The starting design is an antibody Fv set against a bacterial PIN domain-containing protein. Its heavy CDR3 rests on the target's helices, flanked by other loops from both chains. All structures and binding outcomes here are computed predictions, not measurements.

Target: MSKFVVDASAFLAYLRDEQGADIVENALINGCYISIINWVEVLSKIVDLGENPEEIIQKLKNEGILGNILIIIDCNEEDAITIALLRALTKSVGLSLGDRACLALGKRLNIPVLTADKIWSSLSVGVAITVIR

Starting design: VH: EVQLVQSGAEVKKPGSSVKVSCKASGGIYRNPRISWVRQAPGQGLEWMGAIDTYTKLANYAQKFQGRVTITADESTSTAYMELSSLRSEDTAVYYCARGGILLGSLSYWGQGTLVTVSS VL: NFMLTQPHSVSESPGKTVTISCTRSSGDIGGKSVQWYQQRPGSAPTTVIYENNKRPSGVPDRFSGSIDSSSNSASLTISGLKTEDEADYYCQSYTSSDPYLIFGGGTKLTVL

Structure prediction before any mutation:
């Protein structure tokens, strides 16, 4: 069973019960990773929605999600180089720093990436990409 | 495809109770919140309460506090709403609906259960 | 808690545009997200807008949502009206992180 690196869009789709949430849950059951950079994006959206991020974090830990089936991975110097190099390859579609951090983690771990952003399906960047919707 | 399937219509006498079930089908039941919303004939939607299906903690609208009990059974992917001390004003269609972990929005709705309270 | 006020009914001709308002009585309309549901007679509600302006998959792009801080209101706009759009429409928001959901009173849309 393949593990996935999830970006913020995929994990938020799961948390919001959006289309594709079932695909993300199936991936989580088999184990997922998320870059710390994408985790910041998830927490930022939680704040934007008027929710308390510390309470949501505790809930996710209590439910056996965070720290169990979803593991946060720190961004390191190897990732920084990969993120910078990906800028040229992804400039035409305008991927953010966070998007490139997700791809860089997938490349470092040799693990496919799971996203809700359809634009990613057009990328050829040396890591397999699955779009949830 | 996720579907919420509710128990069938019921006819009840005043003073009795009703228990409506709501079963998730066609998928994994992972949503931590199930809400119950009712609609009296010709009236709007009225939120009754919700349950976090993982923690089993329920909260209720003030109007229904003391009369409504919302529960969930993870092993059967089923949530329940029980309304006691029924009155004719409780005649309504009762919906279950599912929202995500983060949201106060309702993504999927059951088909509704008509409860008729008549003497 | 707050109330959400909608007009009781609105009507408009096919092909035209209608806007349904949802005014929040206290607190900022933008502080919690607003959802919109469509309900046809005899059917369960379905979501047409969530998080103020997002459309679920399968909802036509002629449905749009917006927030107006100056009037403390949300709006559902339906352009290119079709007879199949005739339905009741409800706005909905919530309180706190363990949400207590609040619905507007509903608006009957008639397409003449």
């Amino acid at each position: 069973m393949s593990k996935f690196v999830v970006d913020a869009s995929a994990f938020l789709a799961y948390l919001r019960d959006e289309q594709g949430a079932d695909i993300v849950e199936n991936a989580l059951i088999n184990g997922c990773y998320i870059s710390i950079i994408n985790w910041v994006e998830v927490l930022s959206k939680i704040v934007d929605l008027g929710e308390n991020p510390e309470e949501i974090i505790q809930k996710l830990k209590n439910e056996g999600i965070l720290g169990n089936i979803l593991i946060i991975i720190d961004c390191n110097e190897e990732d920084a180089i990969t993120i910078a190099l990906l800028r040229a390859l992804t400039k035409s579609v305008g991927l953010s720093l966070g998007d490139r951090a997700c791809l860089a983690l997938g490349k470092r771990l040799n693990i496919p990436v799971l996203t809700a952003d359809k634009i990613w399906s057009s990328l050829s960047v040396g890591v397999a990409i699955t779009v949830i919707r | 495809e996720v579907q919420l399937v509710q128990s069938g219509a019921e006819v009840k006498k005043p003073g009795s109770s009703v228990k409506v079930s709501c079963k998730a089908s066609g998928g994994i039941y992972r949503n931590p919140r199930i809400s119950w919303v009712r609609q009296a004939p010709g009236q709007g939607l009225e939120w009754m309460g919700a349950i976090d299906t993982y923690t089993k903690l329920a909260n209720y609208a003030q109007k229904f506090q003391g009369r409504v009990t919302i529960t969930a059974d993870e092993s059967t992917s089923t949530a329940y709403m029980e309304l006691s001390s029924l009155r004719s004003e409780d005649t309504a269609v009762y919906y279950c609906a599912r929202g995500g972990i983060l949201l106060g929005s309702l993504s999927y709705w059951g088909q509704g259960t008509l409860v008729t309270v008549s003497s | 808690n707050f109330m959400l006020t909608q007009p009781h009914s609105v009507s408009e001709s096919p092909g035209k545009t209608v806007t349904i308002s949802c005014t929040r009585s206290s607190g900022d309309i933008g502080g919690k997200s607003v959802q919109w549901y469509q309900q046809r007679p005899g059917s369960a509600p379905t979501t047409v807008i969530y998080e103020n302006n997002k459309r679920p998959s399968g909802v036509p792009d002629r449905f749009s949502g917006s927030i107006d801080s100056s009037s403390n209101s949300a709006s559902l706009t339906i352009s290119g009206l079709k007879t199949e759009d005739e339905a009741d429409y409800y706005c909905q928001s919530y309180t706190s992180s363990d949400p207590y959901l609040i619905f507007g009173g509903g608006t009957k849309l008639t397409v003449l």

Numbering is sequential along each chain. Binder residues are marked heavy or light, and unmarked residues are the target's. Heavy I101 and L102 form backbone hydrogen bonds with L15, while heavy R98 pairs with D17. Each mutant is built on and compared with the baseline, the best design so far.

Heavy G100 grazes L15, R16 and D17, heavy L103 grazes R16 and L49, and light E51 touches L49 and salt-bridges R16 and K45. Does heavy G100S + heavy L103I + light E51G bind less well than the baseline? Yes, it is predicted to bind far less well, with no reliable placement. Losing the salt bridges is a plausible cause, though no mutation is tested alone.

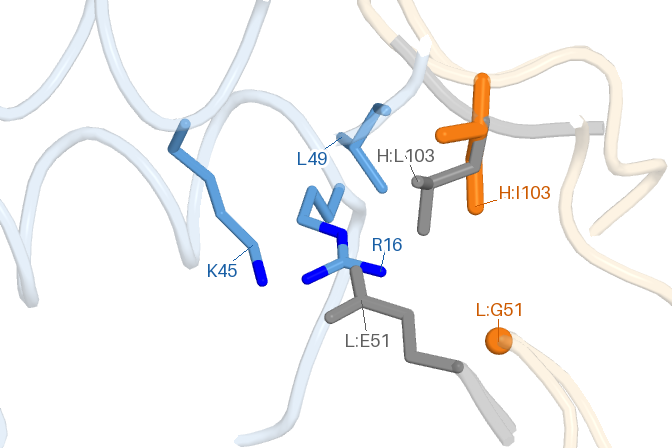
Light E51G and heavy L103I near R16, K45 and L49, with old side chains gray, new ones orange and target residues blue. Throughout, dashed lines are the polar contacts of just the one model drawn; the text counts only contacts that most of the models share.

Heavy S107 rests against D17, and heavy L103 skims R16 and L49. Does heavy L103D + heavy S107N lose affinity? Yes, predicted affinity falls sharply. No dependable structure emerges, but partly burying a charged aspartate may be costly.

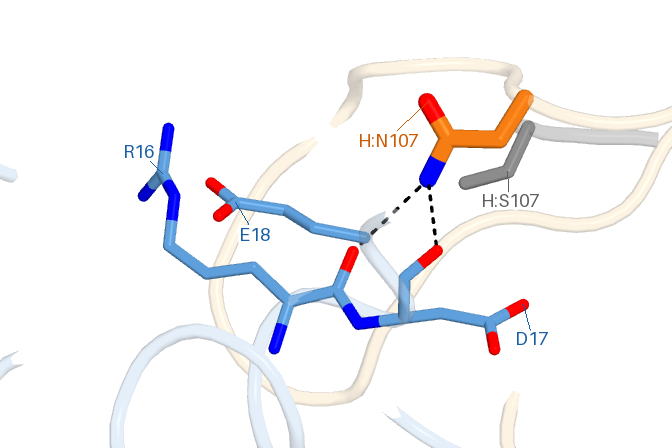
Heavy S107N beside target R16, D17 and E18.

Heavy R30 brushes Y14 and E25, as heavy L103 does R16 and L49. Does heavy R30N + heavy L103K weaken or strengthen the grip? It greatly weakens the modelled grip. The binder's position is uncertain, and these faint original contacts do not explain the loss.

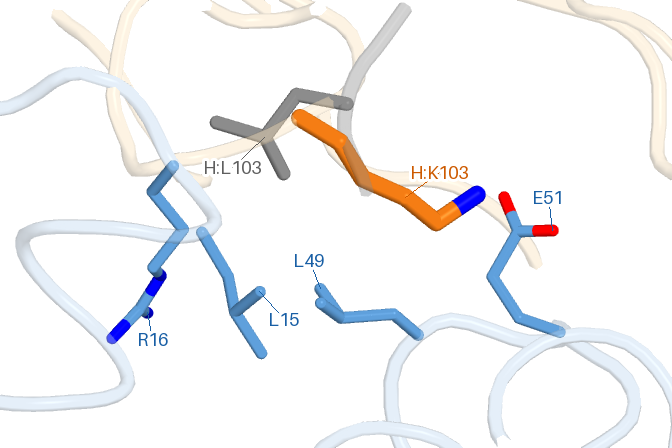
Heavy L103K laid onto the baseline's pose, near target L15, R16, L49 and E51.

Heavy I101 nestles against Y14, L15 and K59, while heavy L103 borders R16 and L49. Is the effect of heavy I101W + heavy L103W on affinity positive, negative or null? Strongly negative in the prediction, which finds no convincing fit. Two bulky rings may overcrowd the loop.

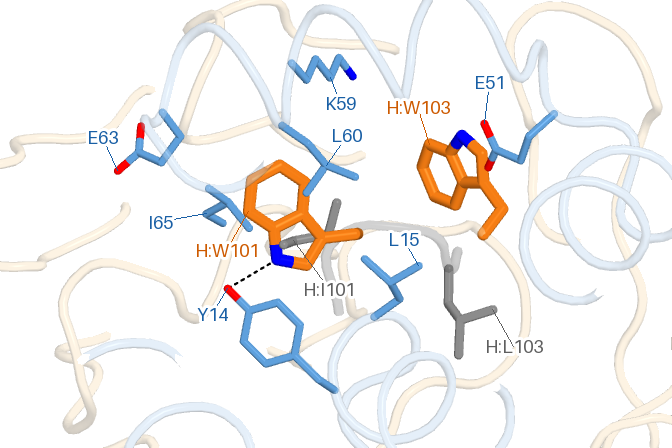
Heavy I101W and L103W amid target Y14, L15, E51 and K59.

Heavy I28 lies against E25 and I29, and light K32 hydrogen-bonds to the G50 backbone. Does heavy I28K + light K32A strengthen the hold? Yes, predicted binding strengthens, and both mutations enter the baseline. Heavy K28 only brushes E25, and light A32 only brushes L49. However, heavy L103 gains packing and a backbone hydrogen bond with target E51, and light S96 now bonds to G50. Lysine may suit the acidic surroundings of E25, or alanine may let neighboring loops settle.

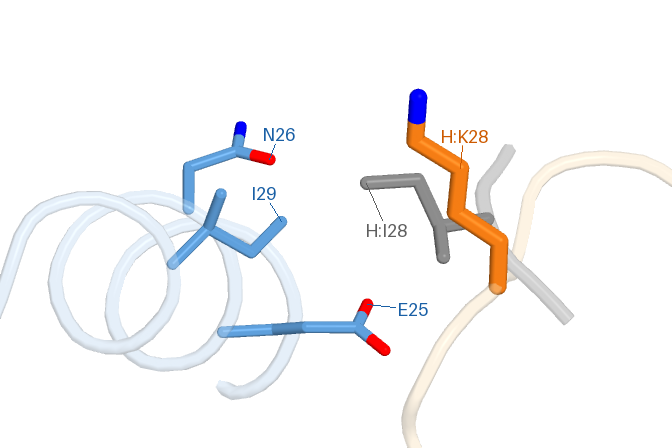
Heavy I28K beside target E25, N26 and I29.

Heavy D52 salt-bridges K59 but sits near the like-charged E63, and light Y50 now just grazes R16 and E18. Does heavy D52Y + light Y50N make the binder stick better? No, predicted binding is far worse, with no trustworthy arrangement. Losing the K59 pairing may outweigh any relief from repulsion.

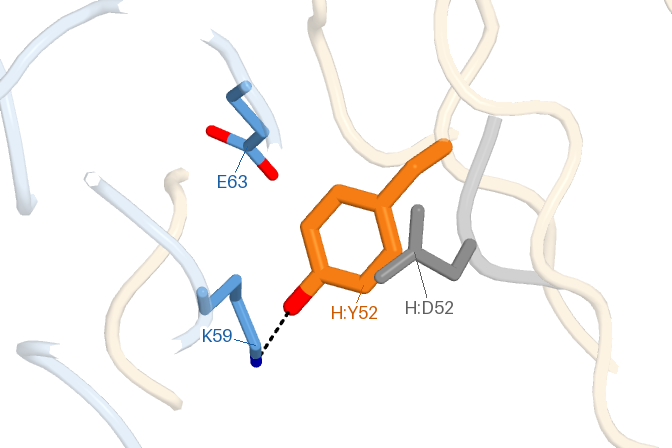
Heavy D52Y beside target K59 and E63.

Heavy N31 lightly touches E63, heavy G100 skims L15 through D17, and light S57 hydrogen-bonds to Q19. Does heavy N31K + heavy G100R + light S57K bind less well than the baseline? Yes, computed binding drops steeply, and the placement is unresolved. Although positive charges might suit this acidic surface, arginine may not fit where glycine sits.

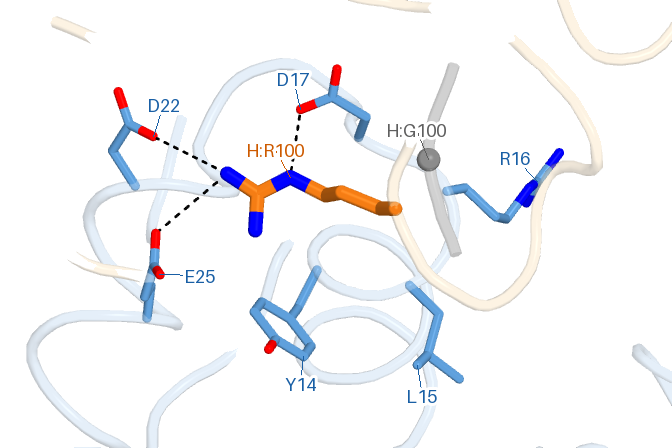
Heavy G100R near target Y14, L15, R16 and D17.

Heavy G100 skirts L15, heavy I101 meets Y14, L15 and K59, and heavy L102 nests among L15, R16, I46, L49 and I56. Does heavy G100L + heavy I101Y + heavy L102V lose affinity? Yes, much predicted affinity is lost, with no settled binding mode. Enlarging two residues while shortening the third probably spoils the fit around L15.

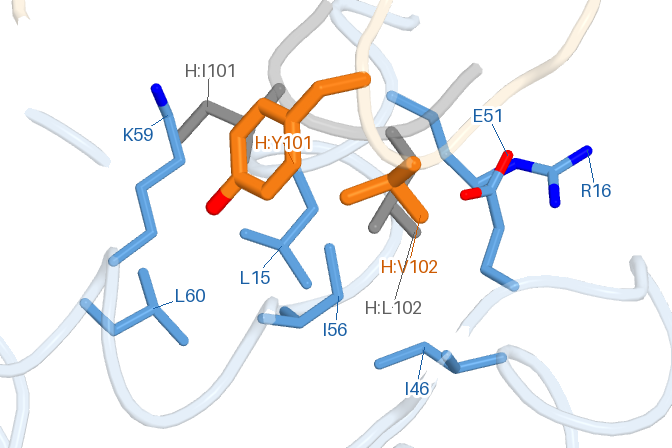
Heavy L102V and I101Y among target L15, I46, I56 and K59.

Heavy Y54 leans on N62 and E63 and bonds to the N62 backbone. Heavy L102 occupies the hydrophobic patch around I46, and light Y94 bonds to the L49 backbone. Does heavy Y54N + heavy L102I + light Y94L weaken or strengthen the grip? The computed grip is far weaker, leaving no credible pose. Isoleucine branches nearer the backbone and may fit the patch poorly, while leucine cannot supply tyrosine's side-chain hydrogen bond.

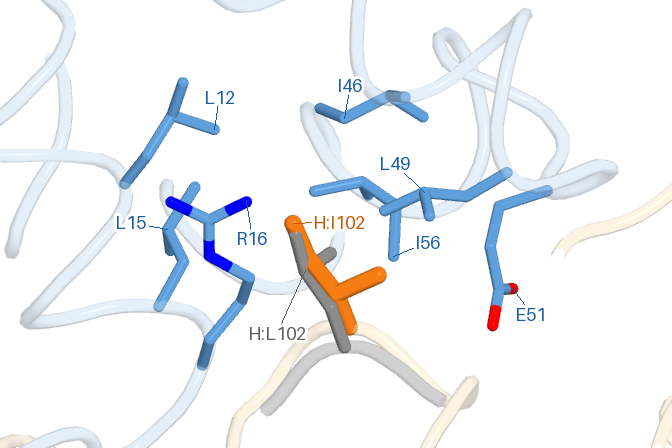
Heavy L102I among target L12, L15, I46, L49 and I56.

Heavy K28 grazes E25, and light Y94 bonds to the L49 backbone. Is the effect of heavy K28I + light Y94L positive, negative or null? The predicted effect is strongly negative. The binder shifts: heavy I28 lies against Y14, A21 and E25, light L94 merely brushes L49 through E51, and heavy R30 loses bonds to D17 and E25. The missing tyrosine hydroxyl, the lost positive charge or both could be responsible.

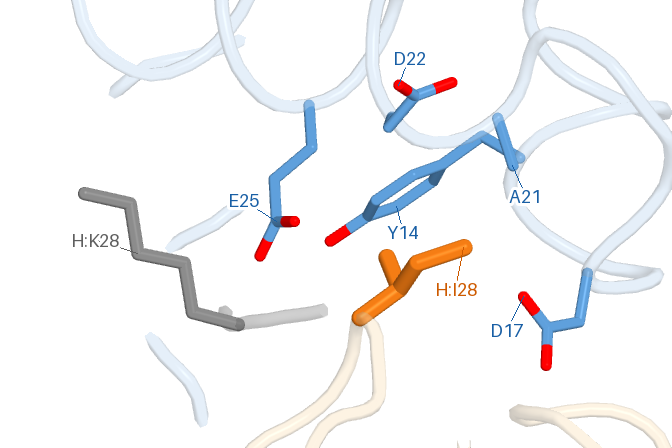
Heavy K28I near target Y14, D17, A21, D22 and E25.

In the baseline, heavy R30 lies along Y14, A21 and E25, salt-bridging D17 and E25. Heavy G99 grazes D17, and light P99 makes no lasting contact. Does heavy R30S + heavy G99S + light P99K strengthen the hold? Yes, modelled binding improves, and all three join the baseline. Heavy S30 hydrogen-bonds to E25 through both backbone and side chain, heavy S99 still grazes D17, and light K99 salt-bridges E55. Heavy S107 also gains a bond to the D17 backbone. The new polar contacts plausibly more than repay the loss of arginine.

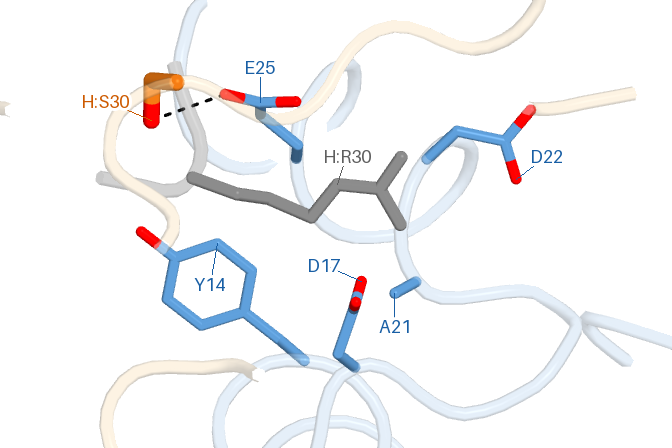
Heavy R30S near target Y14, D17, A21 and E25.

Heavy Y54 rests on N62 and E63, bonding to the N62 backbone, while heavy L103 holds target E51 through packing and a backbone bond. Does heavy Y54M + heavy L103E make the binder stick better? No, predicted binding is much worse, and the placement is uncertain. The new glutamate may repel target E51, though methionine's share cannot be separated.

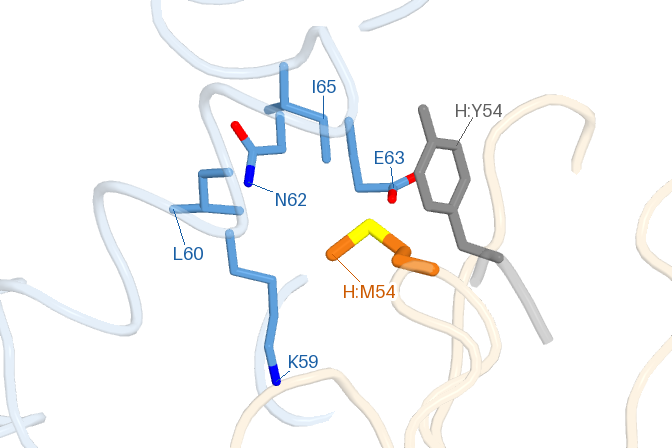
Heavy Y54M near target K59, N62 and E63.

Heavy R98 salt-bridges D17, heavy S107 bonds to that residue's backbone, and heavy I101 contacts Y14, L15 and K59. Does heavy R98S + heavy I101L + heavy S107R bind less well? No, it is predicted to bind about as well, and the baseline stays. In a shifted pose, heavy S98 loses contact, heavy L101 retains K59, and heavy R107 bonds to the R16 and D17 backbones. Heavy K28 now salt-bridges D17, which may compensate.

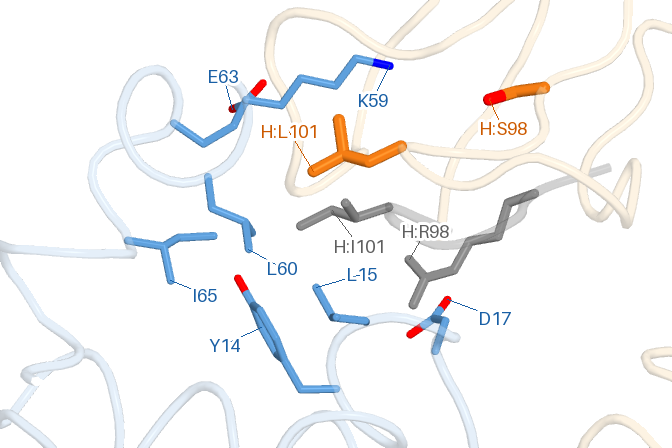
Heavy I101L and R98S near target Y14, L15, D17 and K59.

Heavy Y29 lies against Y14 and D17, bonding to the Y14 backbone and, through its own backbone, to E25. Heavy L103 sits against target E51. Does heavy Y29R + heavy L103H lose affinity? Yes, predicted affinity falls. Heavy R29 keeps only the backbone bond to E25, while heavy H103 trades packing on target E51 for an extra hydrogen bond, and light S96 releases G50. The lost packing may outweigh the new polar contacts.

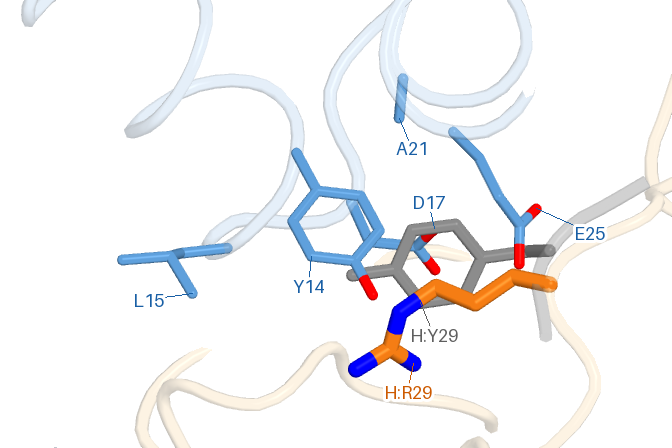
Heavy Y29R near target Y14, D17 and E25.

Heavy P32 has no lasting contact, and heavy Y54 leans on N62 and E63, bonding to the N62 backbone. Does heavy P32Y + heavy Y54S weaken or strengthen the grip? It greatly strengthens the modelled grip, and both mutations are kept. Heavy Y32 only grazes D17, and heavy S54 skims K59 and E63, but heavy K28 now settles against Y14, D17 and A21. The gain may therefore be indirect, with either mutation helping heavy CDR1 seat more closely.

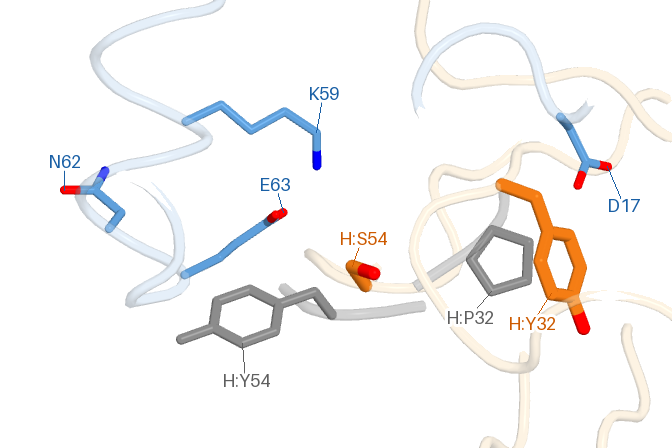
Heavy Y54S and P32Y with target D17, K59, N62 and E63.

This mutant is the best design overall, predicted to bind far better than the start, with a confidently modelled interface. It carries heavy I28K + R30S + P32Y + Y54S + G99S and light K32A + P99K.

Final design: VH: EVQLVQSGAEVKKPGSSVKVSCKASGGKYSNYRISWVRQAPGQGLEWMGAIDTSTKLANYAQKFQGRVTITADESTSTAYMELSSLRSEDTAVYYCARSGILLGSLSYWGQGTLVTVSS VL: NFMLTQPHSVSESPGKTVTISCTRSSGDIGGASVQWYQQRPGSAPTTVIYENNKRPSGVPDRFSGSIDSSSNSASLTISGLKTEDEADYYCQSYTSSDKYLIFGGGTKLTVL

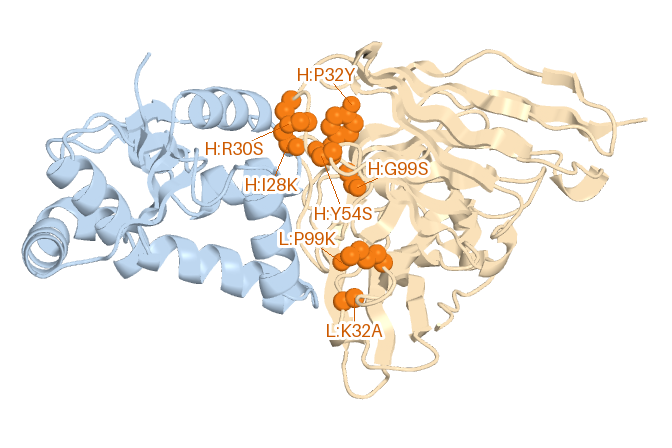
The final complex, with the target pale blue, the binder pale orange and side chains that differ from the start as orange spheres.

The predictions favor a medium-sized aliphatic core in heavy CDR3: heavy I101 against L15 and K59, heavy L102 among L15, I46, L49 and I56, and heavy L103 against target E51. Around it they favor complementary charges, with light E51 facing R16 and K45, heavy D52 facing K59, light K99 facing target E51 and E55, and a basic partner such as heavy R98 for D17. Heavy K28 supplies a long, positive side chain beside D17, D22 and E25, and heavy Y29 adds aromatic packing. The hydroxyls of heavy S30, light Y94 and light S96 bond to E25, L49 and G50, respectively.

Because the mutations come in groups, the warnings are tentative. The predictions disfavor replacing heavy G100, putting aromatic bulk at heavy 101, exchanging the leucines at heavy 102 and 103, and removing the charges of light E51 and heavy D52 or the hydroxyl of light Y94. They favor preserving the core and adjusting the loops around it.